# Refining an antibody against a DUF7343 protein

The target was a DUF7343 domain-containing protein from Thermoprotei, possibly a single domain of it. Its site was largely helical, with contributions from strands and a loop, and mixed positively charged side chains with hydrophobic ones.

Target sequence: MQRLFLNFVAKGKGEIILEEAPLLDDKDKQILEVIRKFGGEVAQTIVVKYTGLPKSTISRKIRKLEKMGYIKVIRKGRINILKIVKEEE

Starting antibody Fv: VH: EVQLVESGGGLVQPGGSLRLSCAASGFTFSISDMHWVRQAPGKGLEWVAGIPGRFDKTYYADSVKGRFTISADTSKNTAYLQMNSLRAEDTAVYYCARDDFREPGVIAYWGQGTLVTVSS VL: DIQMTQSPSSLSASVGDRVTITCRASQDVDALLAWYQQKPGKAPKLLISWADNLQSGVPSRFSGSGSGTDFTLTISSLQPEDFATYYCQQYYTFVETFGQGTKVEIK

Structure prediction before any mutation:
Amino acid sequence: MQRLFLNFVAKGKGEIILEEAPLLDDKDKQILEVIRKFGGEVAQTIVVKYTGLPKSTISRKIRKLEKMGYIKVIRKGRINILKIVKEEE
Amino acid sequence: EVQLVESGGGLVQPGGSLRLSCAASGFTFSISDMHWVRQAPGKGLEWVAGIPGRFDKTYYADSVKGRFTISADTSKNTAYLQMNSLRAEDTAVYYCARDDFREPGVIAYWGQGTLVTVSS
Amino acid sequence: DIQMTQSPSSLSASVGDRVTITCRASQDVDALLAWYQQKPGKAPKLLISWADNLQSGVPSRFSGSGSGTDFTLTISSLQPEDFATYYCQQYYTFVETFGQGTKVEIK
């Protein structure tokens, strides 16, 4: 079940609909855990190395995680740096 | 200041065993990757074994797999290389090697080396 | 395992010459490629990480380039203290590998 949360509850008109947040699967969590083990910021190629997941899988998951707001991708020359900006709750 | 000091090298007969030690100071041992790299006389560098400091696994070059075991004692800031079933081709200077935790796998710190001679 | 092949195995050059050493990986190692300098009787010294990231204290005449499988170390103006053997190393996999080395001799 996926939901998005809004911080507001409207009184007198009914409730603001809580939209489902996209679920983090095991691979998404594995990626975030590797980034955390490097202090919350690490090169994408290191994430590929330490997860053992295919490059294409990492690329797809990184786009998902950035769109969901869990990470920011910072380009530094030819290197993509992945930085955690939102923790799981 | 980071320092790595190897010990335990010496002369040993084929089929024998030795245990190398590497004492480290000046950094957090538990997150830095640890490696052993050897160099036979007049030859190039050969990576031997490694422990990624952030993960609980050991890795070995094919030439030593099954005979050598890398380990660490974080309470003593010391890494070890247990070498069993030694062969003449294992004769080399053995370097203790560590990364900078920000660049995992890259060997930023090297010890002075300890000589292992395997000879009848 | 990933094989690393350096070229040439040795070279002789004069002070002031531009020196180029190549390293080829048997498979894609992204930019996880380091260069080391080793002088006789000494432990190796890290020069470059990430294919082109010059380490602190290393003279700016040293530079690296490449990604994937083909990498180059360049010394723009060879100095007497650059007489040494140079190694590339891939650290893309946990089983790391060095190139066979390139010996640079000063004429």

Binder residues carry HC (heavy chain) or LC (light chain), while unprefixed residues belong to the target. Numbering is sequential along each chain. All structures and binding effects were computed with a model, not measured.

## 1. HC P52->A and LC A31->Y

When the binder took on HC P52->A and LC A31->Y, the result was an improvement in predicted binding. LC A31 had only grazed R78, whereas the tyrosine packed against it, as a flat ring can do well with arginine. HC position 52 remained at the fringe of Y50, and HC F55 gained contact with F38. The tyrosine offered a plausible explanation, though its effect was not isolated. This variant became the current lead.

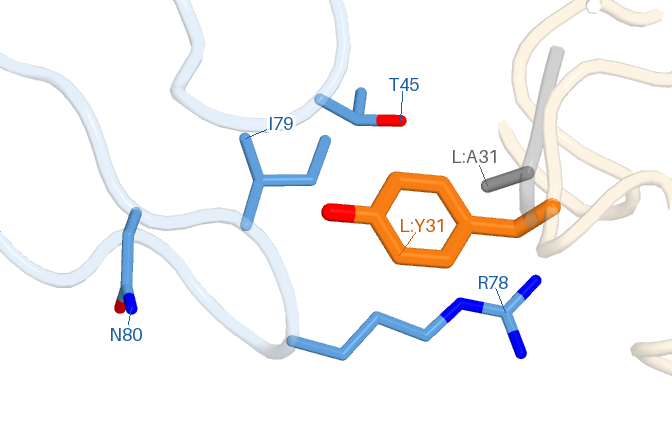
LC A31->Y is shown with the old side chain in gray, the new one in orange and target T45, R78, I79 and N80 in blue. Dashes in these pictures mark polar contacts in a single prediction; only those that persist from model to model count as bonds in the text.

## 2. HC R54->I and LC D30->I

When HC R54->I and LC D30->I were modelled, the variant came out far behind the current lead. HC R54 had packed against K37 and F38 and hydrogen-bonded with K37, while LC D30 had formed a hydrogen bond to T45 and a salt bridge with K55. Isoleucine's side chain can make neither kind of polar bond, a possible cause, but the variant could not be placed reliably on the target. Neither replacement was kept.

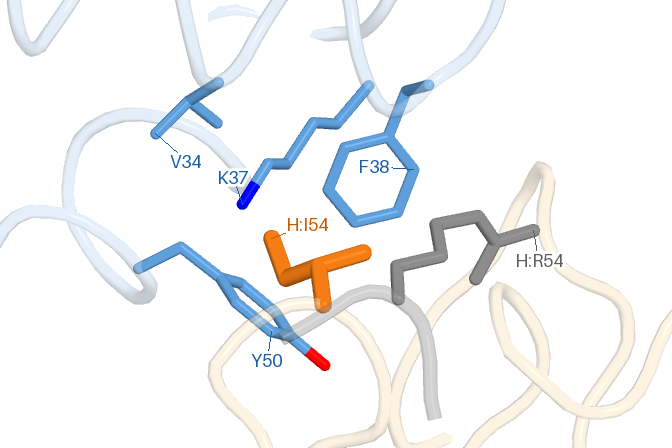
HC R54->I is shown with target V34, K37, F38 and Y50.

## 3. HC E103->Y and LC Y91->V

The variant with HC E103->Y and LC Y91->V gained a great deal of predicted affinity. HC position 103 had no lasting target contact before or after, and LC position 91 kept its backbone hydrogen bond to K49. Elsewhere, HC P104 lost contact with Y50, and LC W50 lost its packing against T45 and its backbone bond to R78. The contacts did not explain the gain. Both replacements entered the current lead.

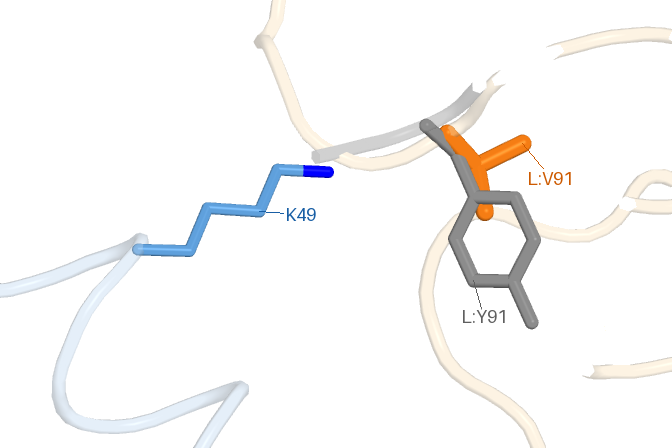
LC Y91->V is shown with target K49.

## 4. HC F55->L and HC G105->A

For HC F55->L with HC G105->A, the computed change in binding was an increase. HC F55 had touched V34, K37, F38 and Y50, and leucine retained only Y50. Alanine packed against K49, which glycine had scarcely reached, so its methyl group may have helped seat that lysine. LC T93 also gained a backbone hydrogen bond to K49, and LC L32 gained packing against I46. Both replacements were carried forward.

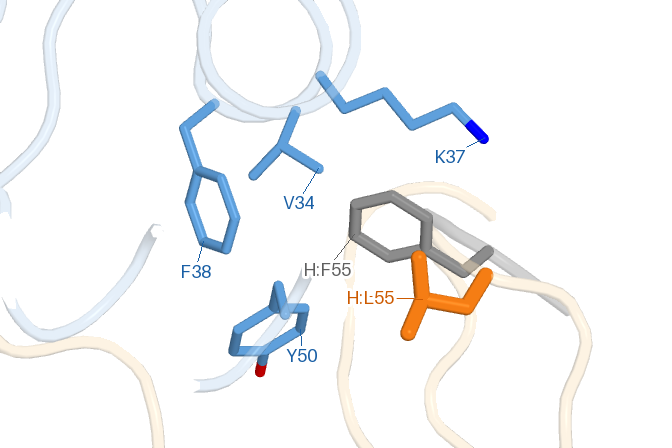
HC F55->L is shown with target V34, K37, F38 and Y50.

## 5. HC L55->F and HC F101->I

Giving the binder HC L55->F and HC F101->I produced essentially no change in predicted binding. Phenylalanine regained V34, K37 and F38 alongside Y50, while HC position 101 had no steady contact in either form. The broader packing brought no evident benefit, suggesting that HC position 55 accepted either residue. The current lead stood.

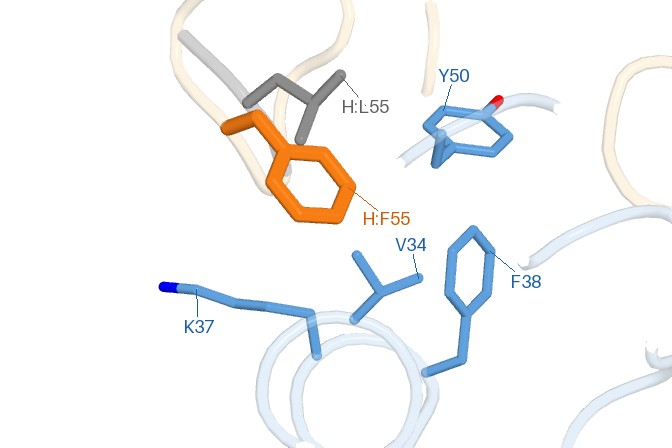
HC L55->F is shown with target V34, K37, F38 and Y50.

## 6. LC Y31->P and LC L32->S

In the prediction, LC Y31->P with LC L32->S came out behind the current lead. Proline kept the tyrosine's contacts with T45 and R78 but missed I79. Serine exchanged leucine's packing against T45 and I46 for a hydrogen bond to T45. HC P104 also lost I46, and LC W50 lost A43. Thinner hydrophobic cover probably outweighed the new contacts, which included a salt bridge from LC D30 to R78. The pair was dropped.

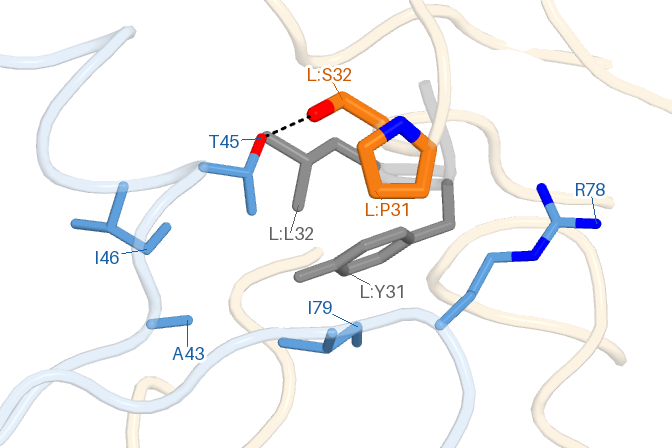
LC Y31->P and LC L32->S are shown with target A43, T45, I46, R78 and I79.

## 7. LC Y31->S and LC A51->E

The variant carrying LC Y31->S and LC A51->E lost much of its predicted affinity. Serine held none of the tyrosine's contacts with T45, R78 and I79, and HC P104 lost I46. Glutamate formed a salt bridge with R78, which alanine had only brushed, but charge pairing apparently could not make up for the missing packing. The current lead was retained.

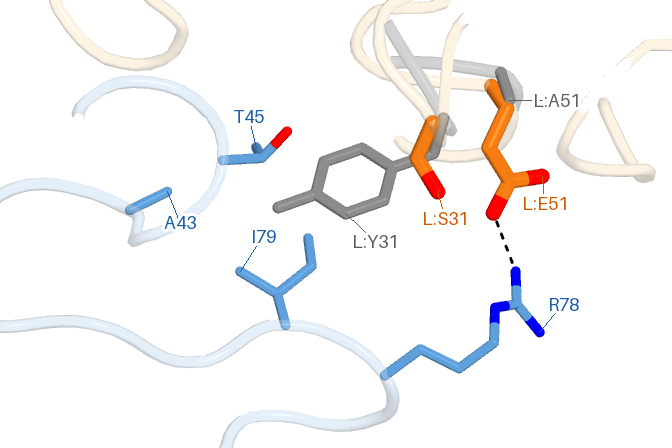
LC Y31->S and LC A51->E are shown with target A43, T45, R78 and I79.

## 8. HC A105->R and LC F94->A

For HC A105->R with LC F94->A, the modelled change in binding was a large decrease. Both original residues had packed against K49, and LC F94 against Y50 too. No dependable structure emerged, so the new contacts were unknown. Placing a bulky positive side chain near K49 while removing an aromatic ring could have disrupted this patch. Neither replacement advanced.

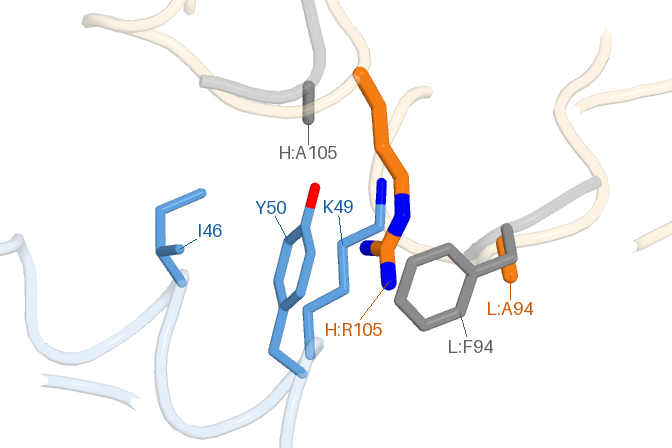
LC F94->A and HC A105->R are overlaid on the earlier design's pose with target I46, K49 and Y50.

## 9. HC P104->L and LC F94->N

When the binder took on HC P104->L and LC F94->N, the result was a loss of predicted binding. Leucine preserved proline's contacts with F38 and I46. Asparagine hydrogen-bonded to the K49 backbone but gave up the ring's packing against K49 and Y50, plausibly a poor trade. Among other shifts, HC R54 lost its bond to the K37 backbone. The variant was set aside.

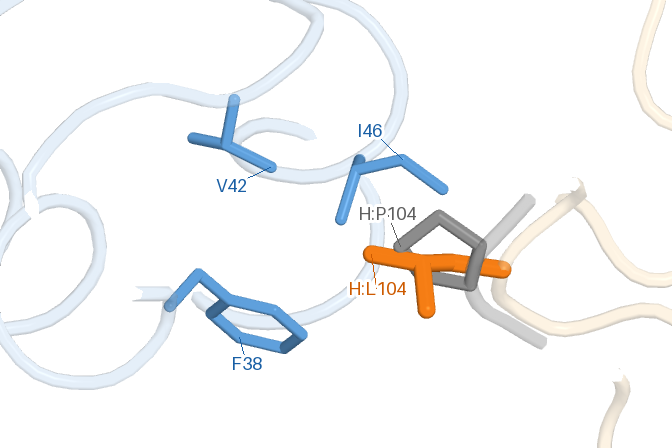
HC P104->L is shown with target F38, V42 and I46.

## 10. HC R54->W and LC D28->E

Modelled together, HC R54->W and LC D28->E fell behind the current lead. Tryptophan extended the packing to V34 and Y50 but lacked arginine's hydrogen bonds with K37. Glutamate lost aspartate's salt bridge with K55 despite having the same charge, and LC Y92 also left K55. Well-placed polar bonds seemed to matter more than added bulk. Neither replacement was adopted.

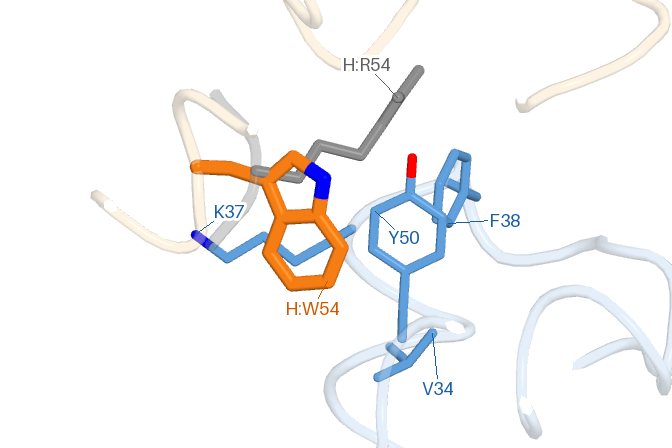
HC R54->W is shown with target V34, K37, F38 and Y50.

## 11. HC D33->W and LC F94->L

The variant with HC D33->W and LC F94->L lost predicted affinity. Tryptophan packed against F38 and Y50 but gave up aspartate's hydrogen bond to Y50. Leucine still reached K49 and Y50, while HC R54 lost F38 and LC Y92 lost K55. The missing hydrogen bond, the missing phenyl ring or both could have been responsible. The current lead was unchanged.

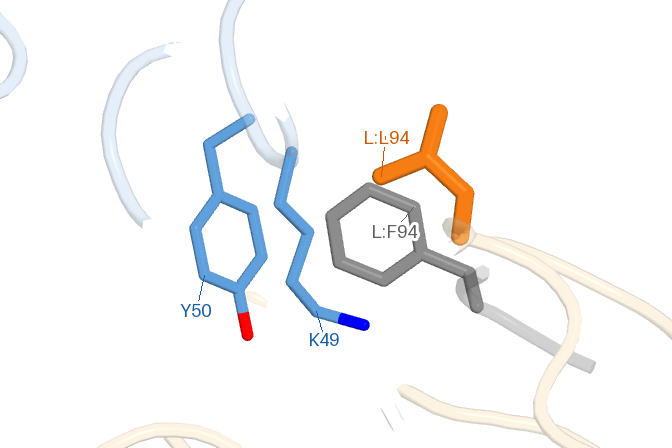
LC F94->L is shown with target K49 and Y50.

## 12. HC L55->M and LC A51->M

For HC L55->M with LC A51->M, the computed change in binding was a decrease. HC M55 added V34 and K37 to the Y50 contact, and LC M51 packed against R78, which alanine had hardly met. However, hydrogen bonds from HC R54 to the K37 backbone and from the LC G66 backbone to R78 disappeared, as did LC Y92 packing against K55. The longer side chains may have displaced their neighbours. Both were discarded.

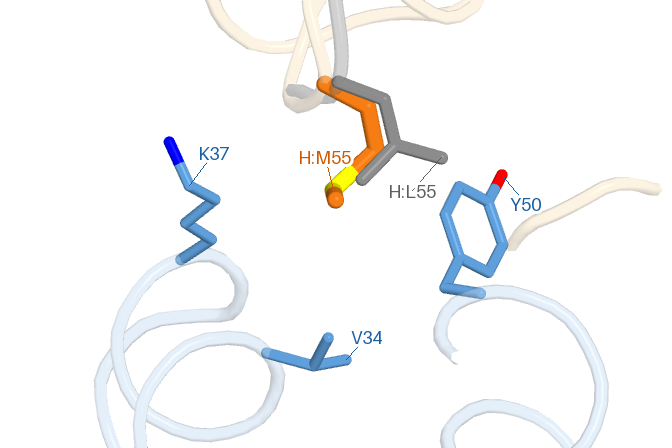
HC L55->M is shown with target V34, K37 and Y50.

## 13. HC R54->A and LC Y92->L

Introducing HC R54->A and LC Y92->L resulted in a large loss of predicted binding. Alanine still bonded to K37 through its own backbone and packed against K37 and Y50, but lost F38 and the bond to the K37 backbone. Leucine abandoned the tyrosine's K55 contact and only skimmed K49. LC D28 also lost K55, and LC D30 and LC L32 lost T45, suggesting a wider loosening despite a new LC Y31 bond to T45. The current lead remained.

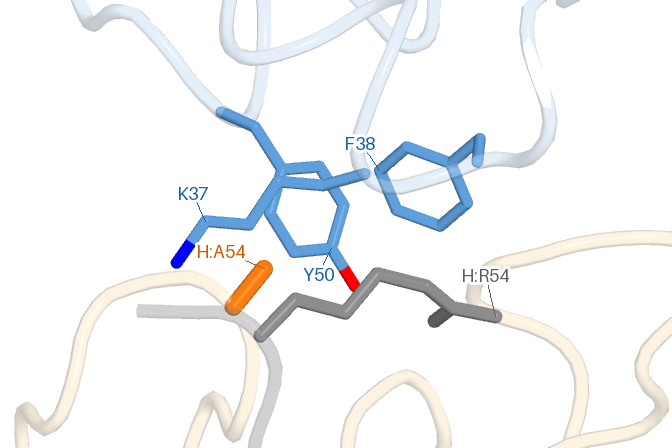
HC R54->A is shown with target K37, F38 and Y50.

## 14. HC P104->Q and LC V91->R

When HC P104->Q and LC V91->R were modelled, they came out behind the current lead. Glutamine hydrogen-bonded to the backbones of E41 and A43 and touched V42, but left F38 and I46. Arginine kept valine's backbone bond to K49 while bringing a like charge close to it, and LC Y31 lost T45 and I79. Lost packing and repulsion were both plausible causes. The pair was not kept.

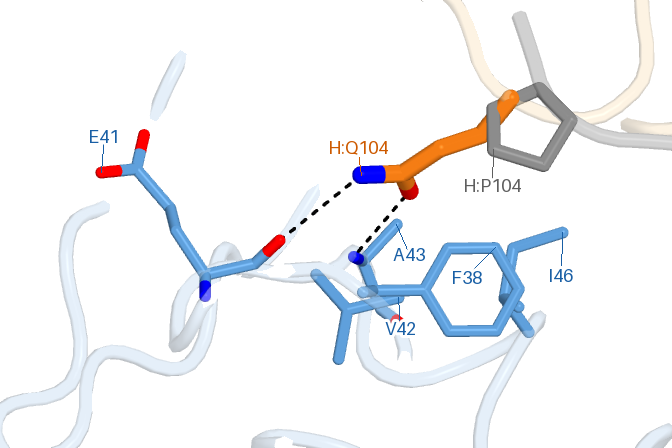
HC P104->Q is shown with target F38, E41, V42, A43 and I46.

## 15. HC R54->W and HC A105->Q

The variant combining HC R54->W and HC A105->Q lost predicted affinity sharply. Tryptophan packed against V34, K37, F38 and Y50 and kept its own backbone bond to K37, but lacked arginine's bond to the K37 backbone. Glutamine replaced alanine's packing against K49 with a hydrogen bond, while LC T93 lost its bond to K49 and LC Y92 left K55. The drop exceeded that of variant 10, which shared the tryptophan, hinting at crowding around K49. Neither replacement was retained.

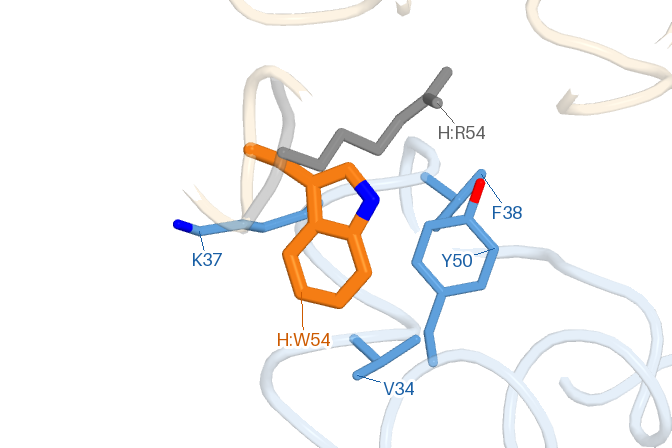
HC R54->W is shown with target V34, K37, F38 and Y50.

## The resulting design

Variant 4 was the overall best, with a confidently modelled interface and far better predicted binding than the start. It carried HC P52->A, HC F55->L, HC E103->Y, HC G105->A, LC A31->Y and LC Y91->V.

Final sequence: VH: EVQLVESGGGLVQPGGSLRLSCAASGFTFSISDMHWVRQAPGKGLEWVAGIAGRLDKTYYADSVKGRFTISADTSKNTAYLQMNSLRAEDTAVYYCARDDFRYPAVIAYWGQGTLVTVSS VL: DIQMTQSPSSLSASVGDRVTITCRASQDVDYLLAWYQQKPGKAPKLLISWADNLQSGVPSRFSGSGSGTDFTLTISSLQPEDFATYYCQQVYTFVETFGQGTKVEIK

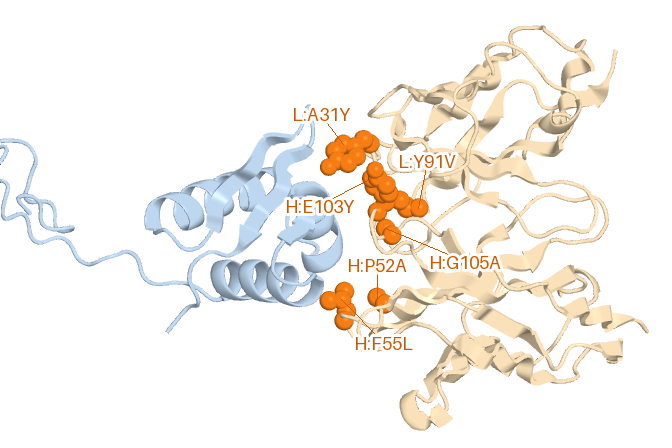
The whole final complex is shown with the target in pale blue, the binder in pale orange and the side chains that differ from the start as orange spheres.

## What the target wanted from a binder

Replacements came in pairs, so preferences at single positions remained inferences. Around K49 and Y50, the predictions favored aromatic LC F94, small HC A105, hydrogen-bonding HC D33 and leucine or phenylalanine at HC position 55. The backbones of LC V91 and LC T93 and acidic LC E96 also held K49.

Along K37, F38, T45 and I46, they favored HC R54 for combined bonding and packing, with nonpolar HC P104 and LC L32. Aromatic LC Y31 and LC W50 covered the region around R78 and I79, and LC Y92 lay against K55. Aspartates at LC positions 28, 30 and 52 engaged K55, T45 and R78, respectively.

The predictions argued against shrinking the rings at LC positions 31 and 94, enlarging HC A105 or putting positive charge beside K49. They also disfavored trading established packing for new polar bonds, or established hydrogen bonds for extra bulk.